# Nanobody mutations against an Idiomarinaceae DUF3568 domain-containing protein

Target sequence: MFKRVLPVVAGAIMLSACSGGTPACSDSETVDLVLEISNDELVAQFGTEFASLIDMSLDAIRTQGHDEKLDTYQCAADLIMSGPGGESNVPVEYTVESTDDADEFYVTVYGL

Starting nanobody (VHH): QVQLQESGGGLVQPGGSLRLSCAASGFTFSDYNLYWVRQAPEKGLEWVSTIFAIDGKAYYKDSVKGRFTVSRDNAKNTLYLQMNSLKPEDAAQYYCAKDHGNDIVPNWETISRGQGTQVTVSS

Structure prediction before any mutation:
């Protein structure tokens, strides 16, 4: 994987009357989107066939900060990629933030 | 000490063929995933193919699939790249490579590679 200084951004539209606030670092909504962004990058670099061999997960998720005024999270984790040829462990950081109207949240992933 | 030495590059016309070789030493060749990567002038490293140690299966960048074939000879500690139907966009310095950690997805910052061999495609 290429190390990148520029963020890879994916947005999700989330409407939740019950949950309230920005999804936290380990919430399933956040983790799923981090993994989707990571898989899209793998597909971009290596194509669909190679990428389809790779199982991805986040391990050691850590909340590094929560700005309560802006309701944003700063997160770190280990991206684990595994398949028939072995395993890779890529340290990643990610942020989670909601739009001002709280209709959507955005995840930005660094370290891909 | 890991050593990789590429050879077999040269000048060919479009549609031509070349066979690259990579002689390896300093590690247990049969235990490691191996890669071909290339670099065109003023561009970054680009992945071309992977061949896995565990089952010998190979995977290719979409633009070379069907034209390039990677193989390994564990008895000779040699990796090969057969390149057919060469195009001008294939012109680059070609490297064989081994990841230090033997990762399934190579880490370009820690990859070991040789000095490379030049492939030039022109009429």
């Amino acid at each position: 994987m290429f190390k990148r200084v520029l963020p890879v951004v994916a947005g999700a539209i989330m409407l939740s009357a019950c949950s309230g606030g920005t999804p936290a670092c380990s919430d399933s909504e956040t983790v799923d989107l981090v993994l989707e962004i990571s898989n899209d990058e793998l597909v971009a670099q290596f194509g669909t066939e190679f990428a389809s061999l790779i199982d991805m997960s986040l391990d050691a998720i850590r909340t590094q900060g929560h700005d309560e005024k802006l309701d944003t999270y700063q997160c770190a984790a280990d991206l684990i990629m595994s398949g028939p040829g072995g395993e890779s462990n890529v340290p990643v950081e990610y942020t989670v933030e909601s739009t001002d109207d709280a209709d959507e949240f955005y995840v930005t992933v660094y370290g891909l | 000490q890991v050593q990789l030495q590429e050879s077999g590059g040269g000048l060919v016309q479009p549609g031509g063929s070349l066979r690259l070789s990579c002689a390896a030493s300093g590690f247990t060749f049969s235990d490691y995933n191996l890669y071909w990567v290339r670099q065109a002038p003023e561009k970054g490293l680009e992945w071309v193919s992977t061949i896995f140690a565990i089952d010998g299966k190979a995977y290719y960048k979409d633009s070379v699939k069907g034209r390039f074939t990677v193989s390994r000879d564990n008895a000779k500690n040699t990796l090969y790249l057969q390149m057919n139907s060469l195009k001008p966009e294939d012109a680059a310095q070609y490297y064989c490579a081994k990841d230090h950690g033997n990762d399934i997805v190579p880490n370009w910052e820690t990859i070991s590679r040789g000095q490379g061999t030049q492939v030039t495609v022109s009429s």

The site on the target comprised a helical face around Phe46, Glu49, Phe50 and Leu53, a glycine-rich hairpin from Met81 to Ser88, and the N-terminal Met1, Phe2 and Lys3. The nanobody met the helical face with its framework and CDR2, while CDR3 touched all three parts. Numbering is sequential along each chain and follows no antibody scheme.

All structures and binding outcomes here were predicted by computation, and none was measured in an experiment. Each candidate was made from the baseline, the best design up to that point, and compared with it.

## CDR3 and CDR2 across the hairpin and helical face

The first candidate carried I104H. In CDR3, Ile104 lay against target Ile54, Gly83, Gly85, Gly86 and Glu87, with a backbone hydrogen bond to Ser88. The mutation was predicted to impair binding. Histidine reached target Phe50 and Pro84 and hydrogen-bonded to the Gly85 backbone, but lost Glu87 and Ser88. The new polar contact probably did not repay the loss of isoleucine's fit.

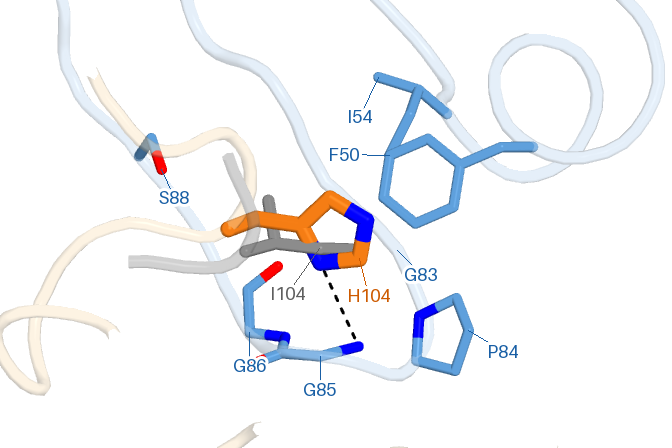
I104H near target Phe50, Ile54 and Gly85, with the old side chain in gray, the new one in orange and target residues in blue. Dashes in these pictures mark polar contacts in a single prediction; the discussion ignores those that don't recur across predictions.

Next came Y59N/N107I. Tyr59 in CDR2 rested on target Glu49, Phe50 and Leu53, while Asn107 in CDR3 only grazed Met1 and Lys3. This candidate was expected to be a much weaker binder. It could not be placed reliably on the target. Losing the ring over the helical face was a plausible cause, although neither mutation was tested alone.

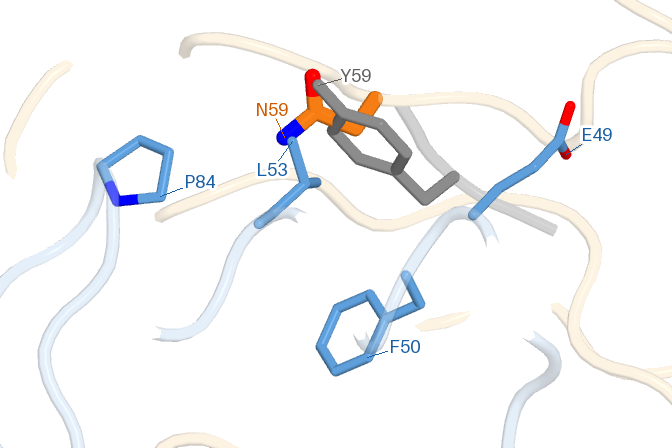
Y59N with target Glu49, Phe50, Leu53 and Pro84.

V105F changed a CDR3 valine that sat among target Met1, Leu42, Phe46, Phe50 and Met81 and hydrogen-bonded through its backbone to Ser88. Predicted binding was severely impaired. No dependable complex emerged, and the likely explanation was that this hydrophobic pocket had no room for a phenyl ring.

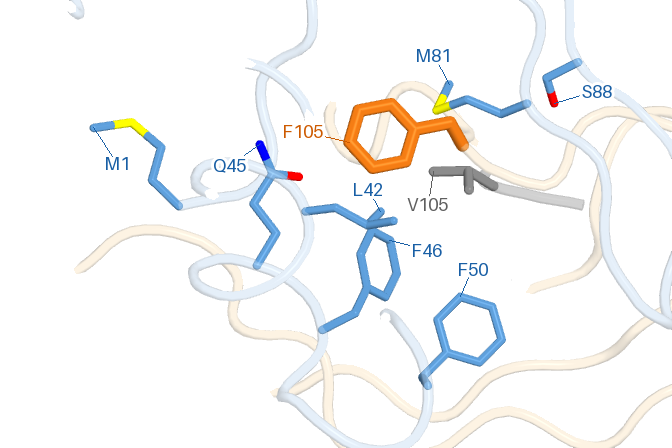
V105F among target Met1, Leu42, Phe46, Phe50 and Met81.

Y59N/D103R again removed the tyrosine from the helical face, and also replaced CDR3 Asp103, which leaned on target Ser88. The pair was predicted to impair binding greatly, and its position on the target was uncertain. That both Y59N candidates fared so poorly suggested a need for the tyrosine, but the arginine may have contributed.

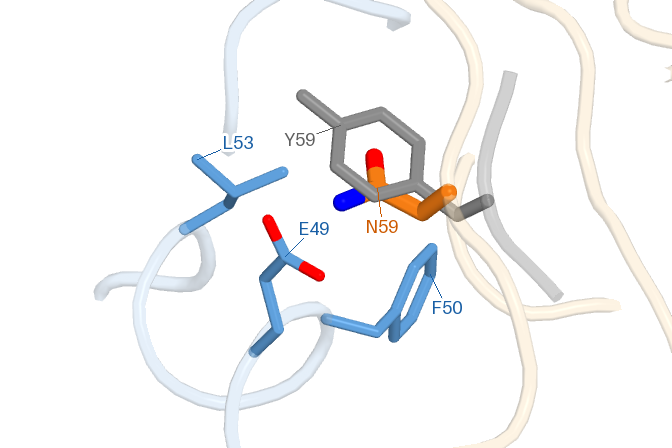
Y59N beside target Glu49, Phe50 and Leu53.

D103E/I104F altered two CDR3 neighbours, the aspartate on target Ser88 and the isoleucine along the hairpin. A weaker binder was expected. Glu103 only skimmed the target, Phe104 gained target Pro84 but lost Glu87, and binder Val105 came away from target Leu42. The larger side chains may have shifted the loop in its seat.

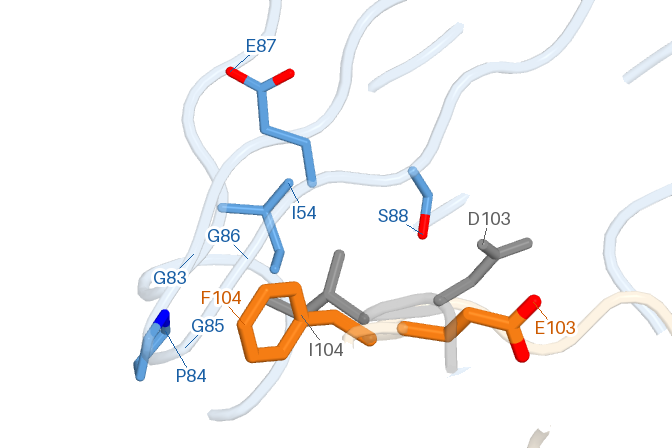
D103E/I104F with target Ile54 and the stretch from Gly83 to Ser88.

In P106R, the CDR3 proline being replaced touched target Phe46 and shared a backbone hydrogen bond with Met1. The mutation was predicted to impair binding sharply. No trustworthy arrangement was found. Arginine probably both loosened the loop and brought a long, charged side chain to a hydrophobic spot.

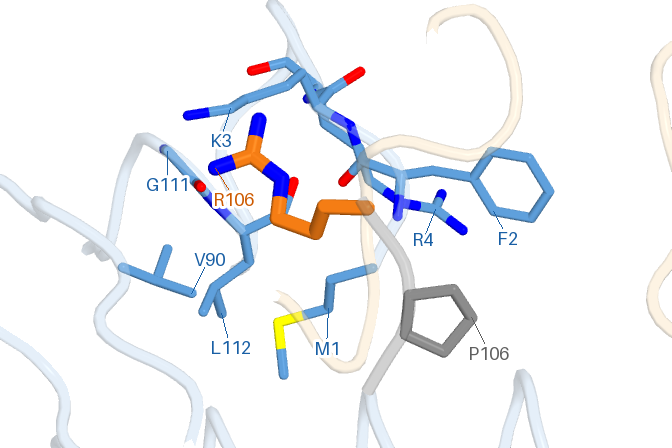
P106R laid onto the earlier design's pose, near target Met1, Phe2, Lys3 and Arg4.

V105G/N107V changed the valine in the hydrophobic pocket and the asparagine that grazed target Met1 and Lys3. The candidate was expected to bind more weakly. Its contacts could not be assigned with confidence. Glycine would leave the pocket empty, a likely cost, though the share due to Val107 remained unknown.

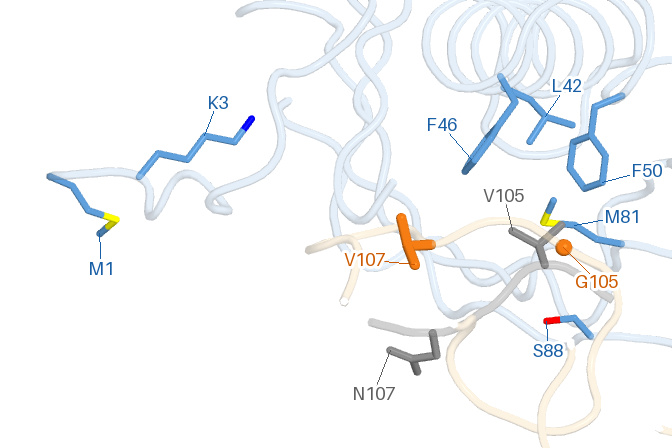
V105G/N107V with target Met1, Lys3, Leu42, Phe46, Phe50 and Met81.

D103T replaced only the aspartate lying on target Ser88. Predicted binding was essentially unchanged, and the starting design remained the baseline. Threonine kept the same contact, suggesting that this design did not need a negative charge there.

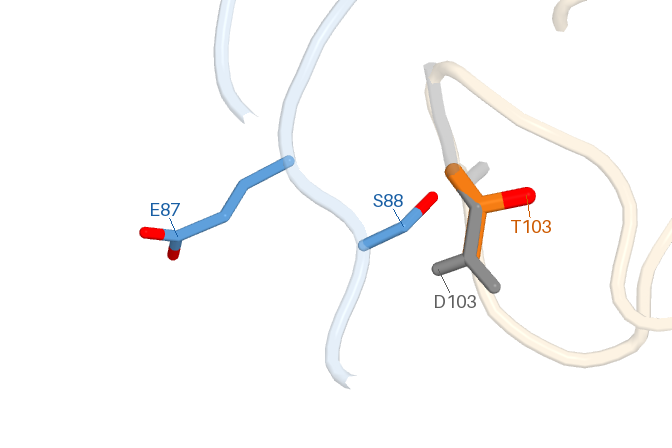
D103T beside target Glu87 and Ser88.

F52L/I104H combined the histidine at the hairpin with a change to CDR2 Phe52, which bridged target Phe50 and Gly85. Together they were predicted to impair binding. Leu52 touched target Pro84 and Gly85 but not Phe50. His104 hydrogen-bonded to the backbones of target Gly83, Gly85 and Gly86, while binder Val105 lost its bond to Ser88. As before, bonds to the turn apparently failed to offset what was lost.

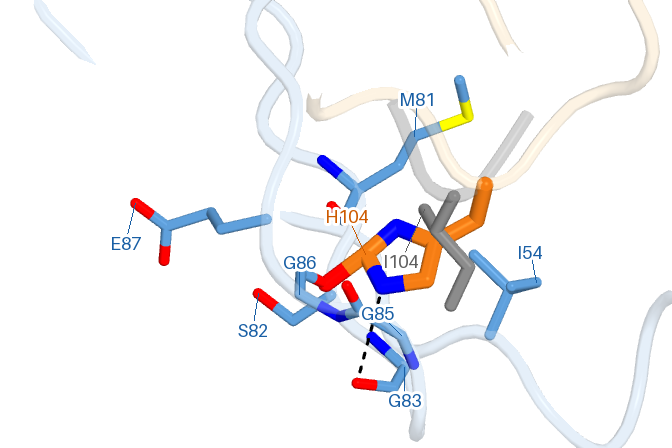
I104H against target Ile54, Gly83, Gly85 and Gly86.

## The target's N-terminus and the hairpin edge

D99N/W108M changed both flanks of CDR3. Asp99 had no consistent contact with the target, whereas Trp108 covered target Met1, Phe2 and Phe46. This candidate was expected to be a stronger binder and became the baseline.

Asn99 still made no lasting contact, and Met108 touched only Met1. Elsewhere, binder Thr50 met target Phe50, and binder Asn102 formed a backbone hydrogen bond with Glu87. Ile104 exchanged target Gly85 for Pro84, and Asp103 drew back from Ser88. The loop seemed to have resettled, an effect that could have come from either mutation or both.

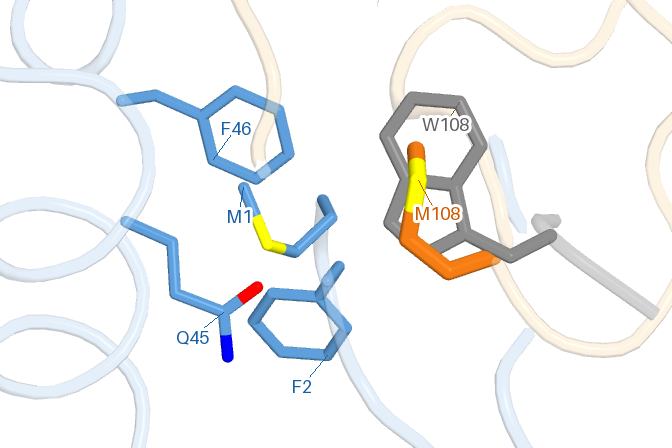
W108M with target Met1, Phe2, Gln45 and Phe46.

On this baseline, D103N replaced an aspartate that now only brushed target Glu87 and Ser88. It was predicted to impair binding. Asn103 regained closer contact with Ser88, so the contacts did not explain the result.

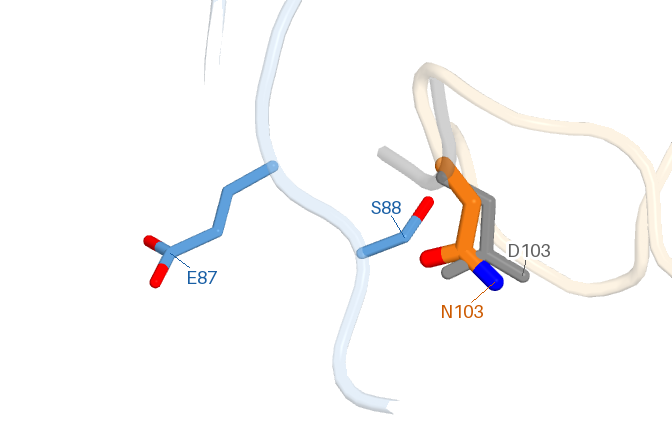
D103N next to target Glu87 and Ser88.

I54R/P106G changed the binder's own Ile54, a CDR2 residue just within reach of target Pro84 and Gly85, and the proline on target Phe46. A far weaker binder was expected, and the complex could not be modelled with confidence. Alongside P106R, this suggested that proline's rigidity held CDR3 in shape, although Arg54 could also have done harm.

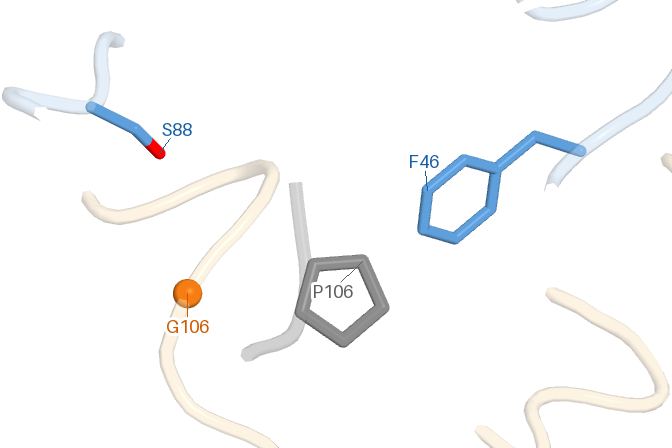
P106G with target Phe46 and Ser88.

M108P/T110N replaced the methionine on target Met1 and a CDR3 threonine with no regular target contact. The pair was predicted to improve binding, and both mutations were carried forward. Pro108 lay against target Phe2, as now did framework Leu45 and Trp47, while binder Ile54 settled onto target Pro84. Asn110 made no stable contact. A compact proline may have given Phe2 access to the hydrophobic framework, but an indirect effect of Asn110 was not excluded.

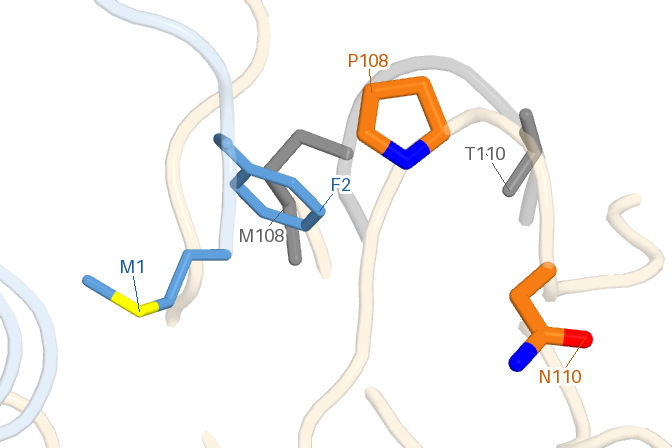
M108P/T110N with target Met1 and Phe2.

N107S shortened the CDR3 asparagine, which by now rested on target Met1. Predicted binding improved, making this candidate the baseline. Serine touched the same residue, so the contacts offered no explanation. A smaller polar side chain may have fitted more easily between binder Pro106 and Pro108.

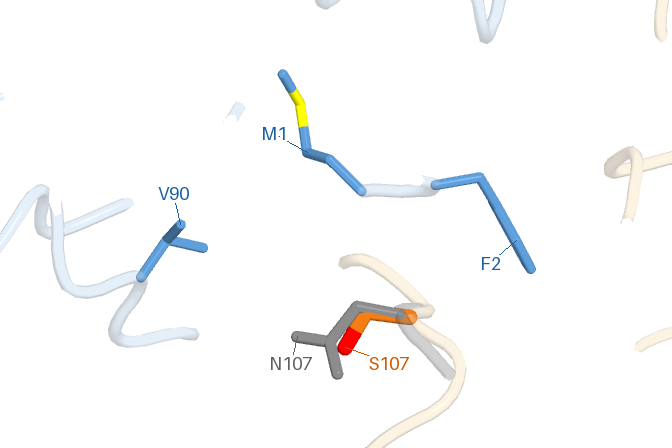
N107S near target Met1, Phe2 and Val90.

I54V/D103E trimmed the CDR2 isoleucine on target Pro84 and lengthened the aspartate at the fringe of target Glu87 and Ser88. The candidate was expected to be a weaker binder. Val54 touched Pro84 and Gly85, and Glu103 stayed peripheral, leaving no clear cause in the contacts. Both candidates containing D103E had fared worse, but each carried a second mutation.

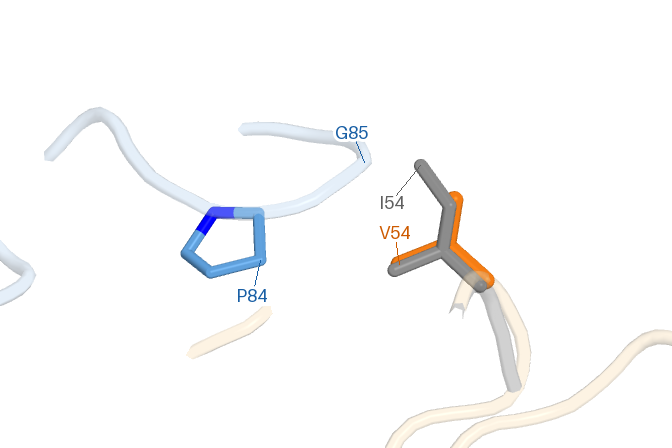
I54V beside target Pro84 and Gly85.

N102H/D103S changed that same aspartate and CDR3 Asn102, which lay on target Gly86 and made a backbone-to-backbone hydrogen bond with Glu87. The mutations were predicted to impair binding substantially. His102 lost the bond and only skimmed the hairpin, while Ser103 remained marginal. Disrupted backbone pairing was the likeliest reason, though the two mutations were not separated.

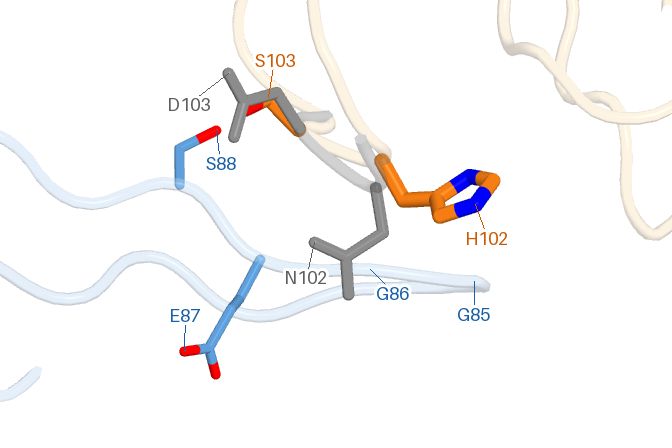
N102H/D103S along target Gly85, Gly86, Glu87 and Ser88.

## The whole interface

The best design carried D99N/N107S/W108P/T110N relative to the start. It was expected to be a much stronger binder than the starting nanobody, and its interface was modelled with confidence.

Final nanobody: QVQLQESGGGLVQPGGSLRLSCAASGFTFSDYNLYWVRQAPEKGLEWVSTIFAIDGKAYYKDSVKGRFTVSRDNAKNTLYLQMNSLKPEDAAQYYCAKNHGNDIVPSPENISRGQGTQVTVSS

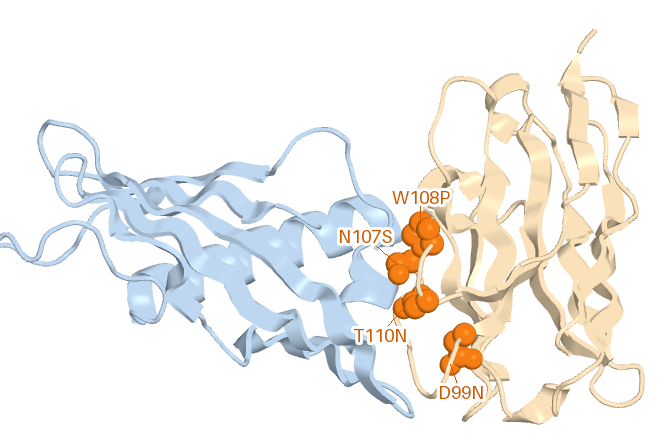
The final complex, with the target in pale blue, the binder in pale orange and side chains that differ from the start as orange spheres.

At the centre of the interface, the predictions favored a compact, hydrophobic CDR3 tip. Binder Ile104 lay along the hairpin, Val105 filled the pocket lined by target Leu42, Phe46, Phe50 and Met81, and Pro106 met Phe2 and Phe46. Backbone hydrogen bonds tied binder Asn102 to target Glu87, Ile104 and Val105 to Ser88, and Pro106 to Met1.

Over the helical face, the favored design kept its aromatic Trp47, Phe52 and Tyr59, along with a salt bridge from Lys65 to target Glu49. Near the target's N-terminus, the predictions favored smaller residues: serine at 107 and proline at 108, with target Phe2 lying against framework Val37, Leu45 and Trp47. Of the retained mutations, only N107S was tested alone.

The predictions disfavored histidine at binder position 104, an aromatic ring at 105 and arginine at 106. Paired mutations also cautioned against phenylalanine at 104, glycine at 105 or 106, histidine at 102 and the loss of the rings at 52 or 59. Position 103 tolerated threonine in the starting design, but no candidate altered there was predicted to improve binding.